Nanobody side chains at the surface of an SCP2 domain

A surface that mixes exposed methionine, leucine and isoleucine with charged side chains and open backbone poses a double problem: a binder must cover the nonpolar groups without leaving polar ones buried and unpaired. The SCP2 domain-containing protein from Nitrospirota presents such a site across helices, a strand and neighbouring loops. All structures and effects described here are model predictions, untested by experiment.

Target sequence: MHRRRYGSRATMTPPALKAFFQALPRALDRDAAEDLDAVYQFDLSGPQGGQYVVKIQDGACVVEEGRHPDPHVTLAMAGEDCMKVLNGQLSGPSVLMSGRLRITGDIGLAMQLKALFPTLT

Starting nanobody: QVQLVESGGGMVQPGGSLRLSCAASGFTSKDSLMSWVRRAPGKGPEWVSTIDGRKGITDYADSVKGRFTISRDNAKNTLYLQMNSLKPEDTALYYCAKLVIVDGEQRTYWGQGTQVTVSS

Here is the predicted structure of the unmutated complex.
């Protein structure tokens, strides 16, 4: 039995964090997204981190890797902490209040993430 | 001059209830998050609950779900925490916090805290 550490899974799916972001369009609550036009930038540092852009418009969600030139809100944190939030080990507000999550831009949009994606925590 | 003032702490027996209040003043932004954070003796800060200023979306730490209820009165600029079924583990100094964005940057303001002691 070999773990990913030994490179035995060359055909495996993308890292868990990338897979979570790729699943967001299917998890969108369309009622919560009604009349919302927002661009979220996620800047996730460290191993297994990455940059993700989540665009919400007309009740739909599109996710892209990379940086948006002018996001409405930017959420910056360690990728490891983000995975703990997505796994239910930490909550978004707890990482925010402890200083592990930094928000730039529209803070109200950051809080709407729970309503936009209720199944992801 | 911004200010957050907590009140409503005290001593209570296990199973009892308390309601904490946090009066906010001097803030000009309406987009905010308000939270309760507690520090038990010898421990670091533990987030308890958050409510947003626009839609009233709430969230709770697992340790308090079903027992605590966060609410706010926008007309009075006051945040509340109703605490029911209190346990000795809830003994802590409870802080009110308000997080706002000023000039595009996150700023967090804290009150001085109100003590809650749960013991038989």
């Amino acid at each position: 039995m070999h773990r990913r550490r030994y490179g035995s899974r060359a055909t495996m799916t993308p890292p868990a964090l990338k897979a979570f972001f790729q699943a967001l369009p299917r998890a969108l609550d369309r009622d919560a997204a009604e009349d919302l036009d927002a661009v979220y930038q996620f800047d996730l540092s460290g191993p297994q981190g990455g940059q993700y852009v989540v665009k919400i418009q007309d009740g739909a969600c599109v996710v892209e890797e990379g940086r948006h030139p002018d996001p409405h809100v930017t959420l910056a944190m360690a990728g490891e902490d983000c995975m703990k939030v997505l796994n239910g080990q930490l909550s978004g507000p707890s990482v925010l209040m402890s200083g592990r999550l930094r928000i730039t831009g529209d803070i109200g949009l950051a809080m709407q993430l729970k309503a936009l994606f209720p199944t992801l925590t | 001059q911004v200010q957050l003032v907590e009140s409503g702490g005290g001593m209570v027996q296990p199973g009892g209830s308390l309601r904490l209040s946090c009066a906010a003043s001097g803030f000009t932004s309406k987009d905010s998050l308000m939270s309760w954070v507690r520090r038990a003796p010898g421990k670091g800060p533990e987030w308890v609950s958050t409510i947003d200023g626009r839609k009233g979306i709430t969230d709770y730490a697992d340790s308090v779900k079903g027992r605590f209820t966060i609410s706010r009165d926008n007309a009075k600029n006051t945040l509340y925490l109703q605490m029911n079924s209190l346990k000795p583990e809830d003994t802590a100094l409870y802080y009110c916090a308000k997080l706002v964005i000023v000039d595009g940057e996150q700023r967090t303001y804290w009150g001085q805290g109100t003590q809650v002691t749960v013991s038989s």

Numbering is sequential along each chain, without an antibody scheme. Each design makes one substitution in the binder and is compared with the parent, the best design up to that point.

The substitution p.Gln106Phe replaces a CDR3 glutamine that hydrogen-bonds to the backbone of target Ile103. Predicted binding is much weaker. The variant cannot be placed reliably, plausibly because phenylalanine cannot supply that bond to the strand.

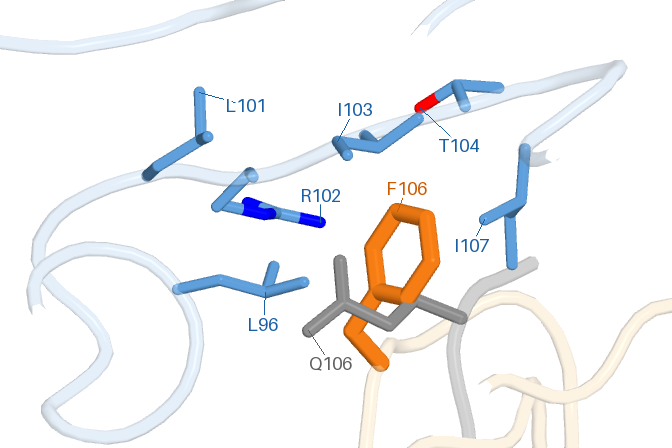
The p.Gln106Phe site, with the old side chain gray, the new one orange and target residues, including Arg102, Ile103 and Thr104, blue. Dashes in these pictures mark polar contacts in a single prediction; the text follows the consensus of the predictions, so the two can differ.

In CDR1, p.Asp31Arg reverses the charge of an aspartate lying near the similarly negative target Asp106. This design underperforms in silico. Arg31 only grazes target Ile107, and binder Thr50 loses contact with target Pro93. Arginine may be too long to benefit from its charge here.

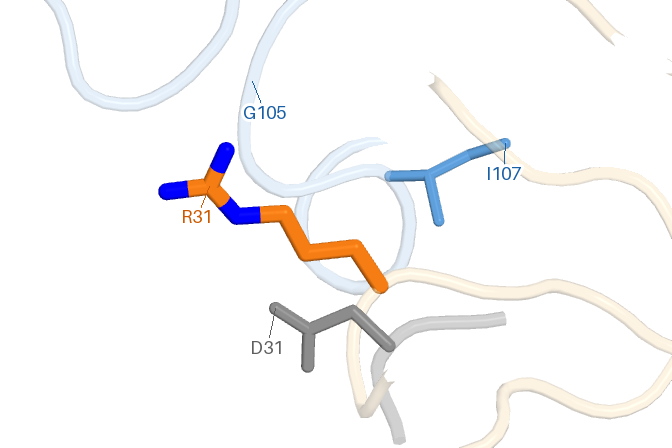
The p.Asp31Arg site beside target Gly105 and Ile107, with the parent superimposed on the new pose.

Binder Lys55, in CDR2, rests against target Gln112, and p.Lys55Asn makes it shorter and neutral. Predicted affinity is lower. No dependable pose emerges, so lost reach toward Gln112 is only a tentative explanation.

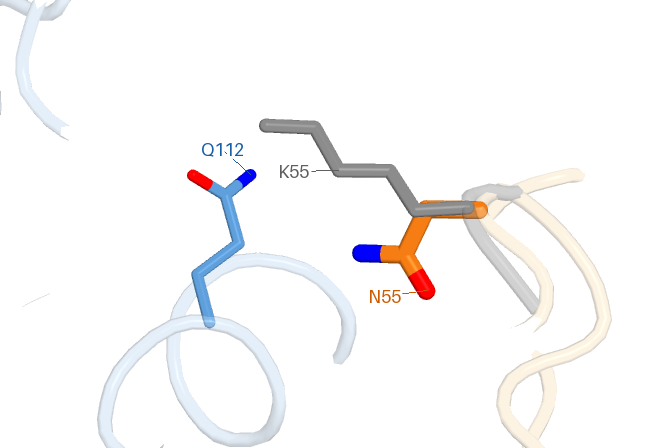
The p.Lys55Asn site and target Gln112, with the variant superimposed on the parent's pose.

With p.Asp31Asn, the carboxylate near target Asp106 becomes an amide of similar size. The result is a large predicted gain, and this design becomes the parent. Asn31 hydrogen-bonds to the backbone of target Gly105 and Ile107. Trading repulsion for these bonds apparently outweighs changes elsewhere: binder Leu33 and Asp52 lose their packing against target Met111, and binder Lys65 approaches the like charge of target Lys114.

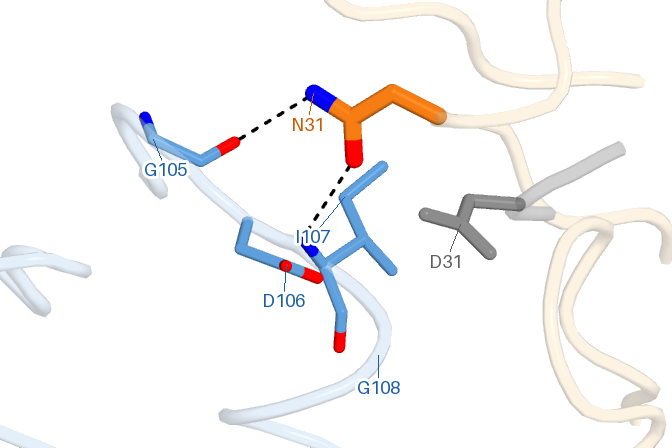
The p.Asp31Asn site with target Gly105, Asp106, Ile107 and Gly108.

The isomeric exchange p.Leu33Ile alters a CDR1 residue lying against target Leu96 and Ile107. Predicted affinity is essentially unchanged, and the parent is kept. Ile33 retains both partners and adds target Met111, while binder Gln106 meets target Arg102. Either branching pattern seems to suit this nonpolar patch.

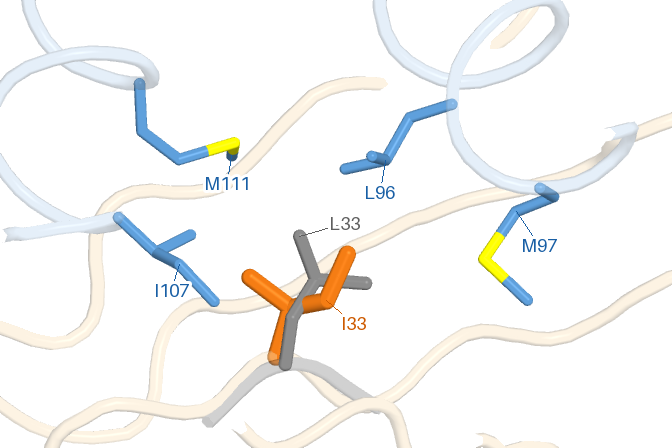
The p.Leu33Ile site with target Leu96, Met97, Ile107 and Met111.

In p.Asn31Tyr, a phenol replaces the amide bonded to the backbone of target Gly105 and Ile107. A large predicted loss follows, and the binding geometry is uncertain. As with arginine, the side chain is probably too large to engage the backbone as asparagine does.

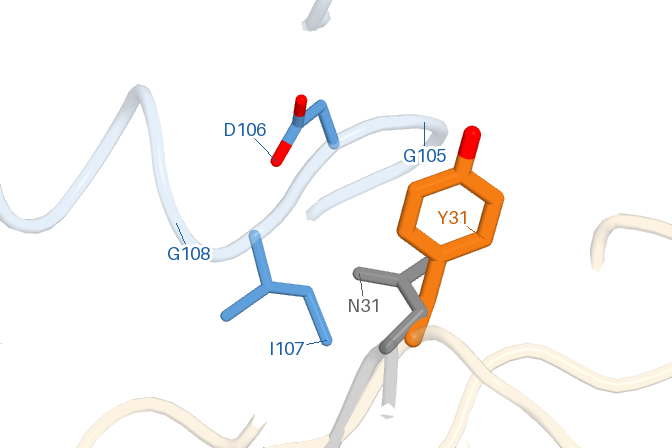
The p.Asn31Tyr site with target Gly105 through Gly108.

Binder Asp52, in CDR2, only brushes target Gly108 and Met111, and p.Asp52Glu lengthens it by one methylene. The substitution is predicted to strengthen binding and is carried forward. Glu52 settles against target Ile107, Gly108 and Met111, suggesting that the added reach closes a gap at the helix.

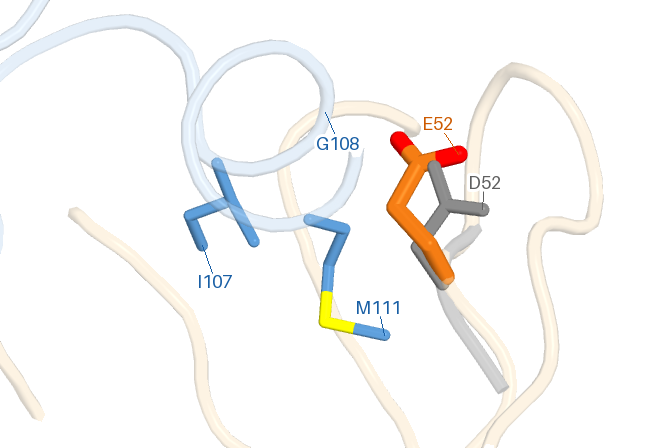
The p.Asp52Glu site with target Ile107, Gly108 and Met111.

In CDR3, p.Ile101Phe puts an aromatic ring where isoleucine contacts target Ile103, Thr104 and Ile107. The design underperforms its parent by a wide margin in silico. Phe101 still meets Ile103 and Ile107 but loses Thr104. That difference hardly explains so large an effect, although the rigid ring may fit poorly beside the strand.

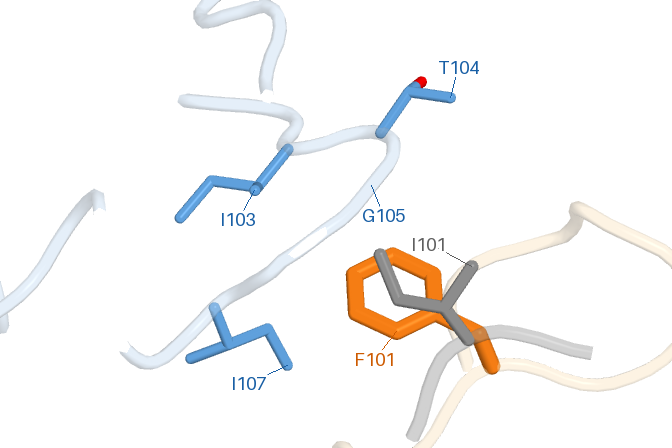
The p.Ile101Phe site with target Ile103, Thr104, Gly105 and Ile107.

The substitution p.Glu52Ser shortens and neutralizes the side chain spanning target Ile107, Gly108 and Met111. Predicted affinity is far lower. Ser52 scarcely reaches Met111, and binder Thr50 and Ile57 also lose that methionine, so glutamate may help seat the surrounding CDR2 residues.

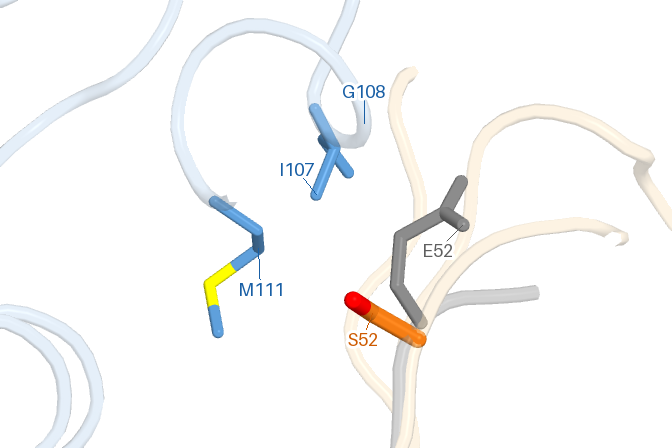
The p.Glu52Ser site with target Ile107, Gly108 and Met111.

With p.Glu52Asn, a short amide replaces the glutamate touching those same three target residues. Predicted binding is much weaker. Asn52 keeps only target Met111, which binder Leu33 now also contacts. Since the similarly sized aspartate falls less far behind glutamate, charge may matter alongside length.

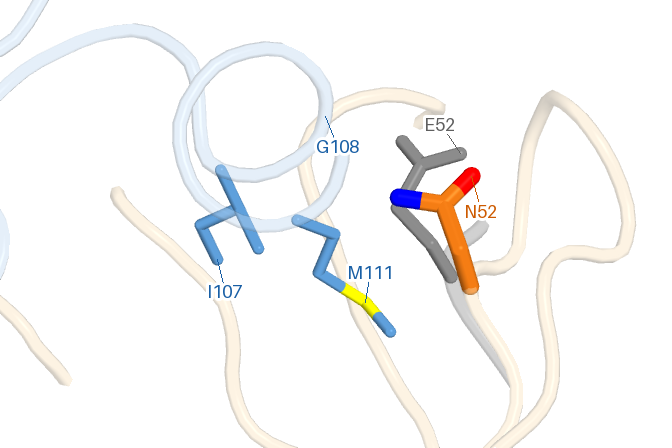
The p.Glu52Asn site with target Ile107, Gly108 and Met111.

The substitution p.Glu52Leu offers a hydrocarbon to the largely nonpolar stretch that glutamate covers, target Ile107, Gly108 and Met111. It brings a large predicted loss. No trustworthy arrangement of the complex is obtained, but the result suggests that a branched nonpolar group cannot stand in for a flexible, acidic one.

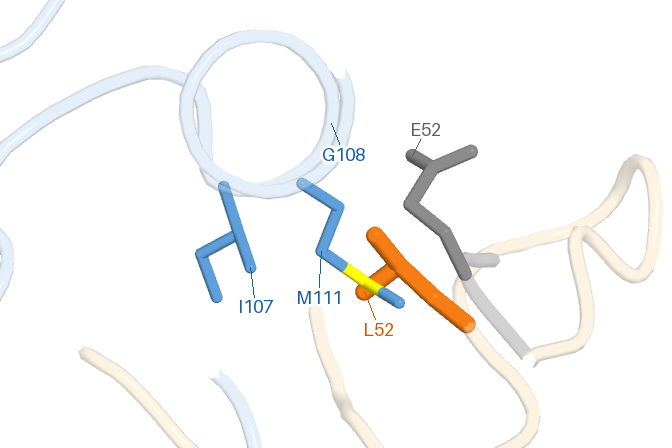
The p.Glu52Leu site with target Ile107, Gly108 and Met111.

Binder Ile101 touches target Ile103, Thr104 and Ile107, and p.Ile101Leu moves its branch point. The design is about level with the parent in silico and is not adopted. The leucine contacts target Thr104, Gly105 and Ile107. Binder Leu33 gains target Met111, and binder Gln106 hydrogen-bonds to the backbone of target Leu101. Position 101 of the binder appears to tolerate reshaping at constant aliphatic size.

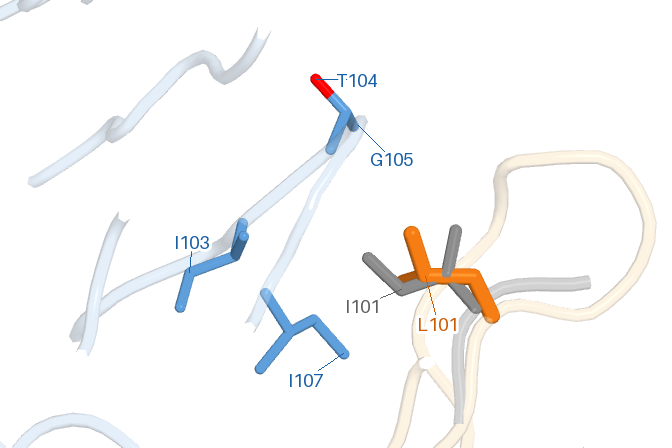
The p.Ile101Leu site with target Ile103, Thr104, Gly105 and Ile107.

In p.Leu33Lys, a positive charge replaces the leucine resting on target Leu96 and Ile107. This is predicted to weaken binding greatly. The pose is unresolved, but a likely cause is the cost of stripping water from an ammonium group at a nonpolar patch.

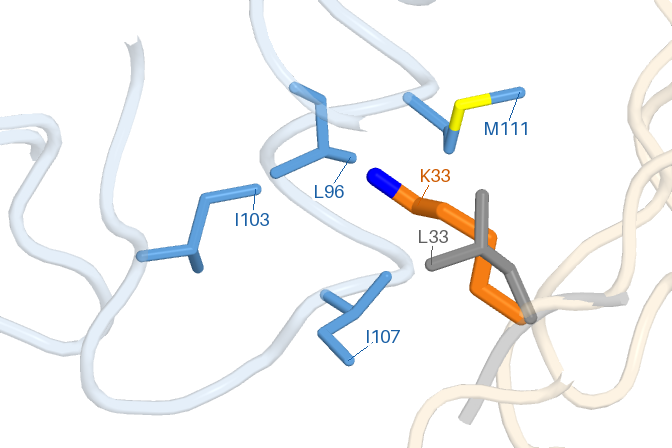
The p.Leu33Lys variant superimposed on the parent's pose, with target Leu96, Ile103, Ile107 and Met111.

The CDR2 substitution p.Asp59Met removes an aspartate that lies against target Lys114 and forms a salt bridge with it. Predicted binding stays about the same, and the parent stands. Met59 instead contacts target Pro93 and Met111, so nonpolar packing may compensate for the lost ion pair.

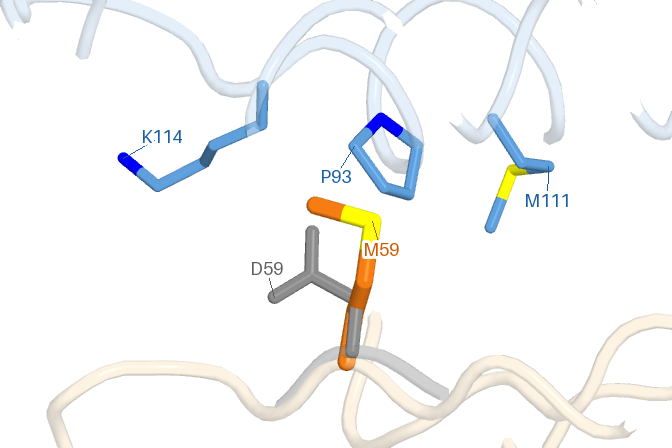
The p.Asp59Met site with target Pro93, Met111 and Lys114.

In CDR3, p.Leu99Val trims a side chain that contacts target Leu96. The design outperforms the parent in silico and replaces it. Val99 lies against target Met97 instead, as do binder Ser35, Val37, Trp47 and Trp110. The smaller residue may accommodate that methionine better, although the exchange of contacts alone does not establish why.

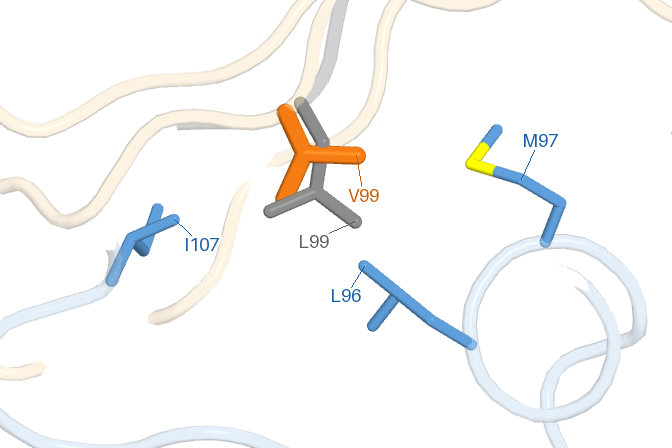
The p.Leu99Val site with target Leu96, Met97 and Ile107.

The best design of the series is p.Asp31Asn/p.Asp52Glu/p.Leu99Val. Its interface is modelled with confidence, and its predicted binding is much stronger than that of the starting nanobody.

Final sequence: QVQLVESGGGMVQPGGSLRLSCAASGFTSKNSLMSWVRRAPGKGPEWVSTIEGRKGITDYADSVKGRFTISRDNAKNTLYLQMNSLKPEDTALYYCAKVVIVDGEQRTYWGQGTQVTVSS

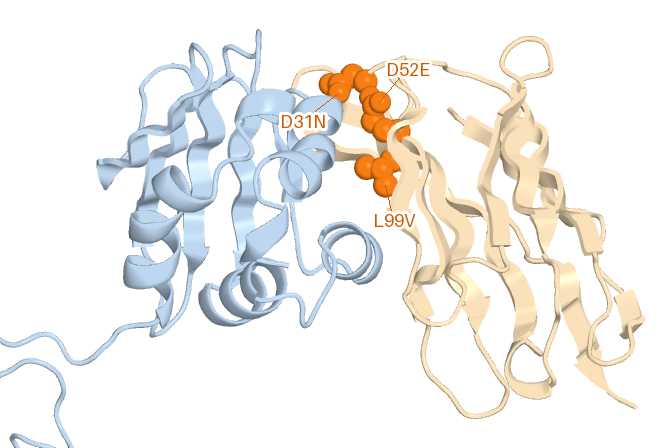
The whole final complex, with the target pale blue, the binder pale orange and side chains that differ from the start as orange spheres.

Against this target, the predictions favor amides facing exposed backbone: binder Asn31 at target Gly105 and Ile107, and binder Gln106 at target Ile103. They favor medium aliphatic residues, leucine or isoleucine, at binder positions 33 and 101 around target Ile107, and valine at 99, which joins the framework tryptophans around target Met97. Binder position 52 does best with glutamate reaching target Gly108 and Met111. Lysine is preferred to asparagine at binder position 55, whereas 59 accepts either a salt-bridging aspartate or a nonpolar methionine.

The predictions disfavor the aromatic replacements tried at binder positions 31, 101 and 106, aspartate or arginine at 31, lysine at 33, and shorter or nonpolar residues at 52. Additional contacts do not by themselves raise predicted affinity, which appears to depend more on matching each side chain's length and polarity to the surface it faces.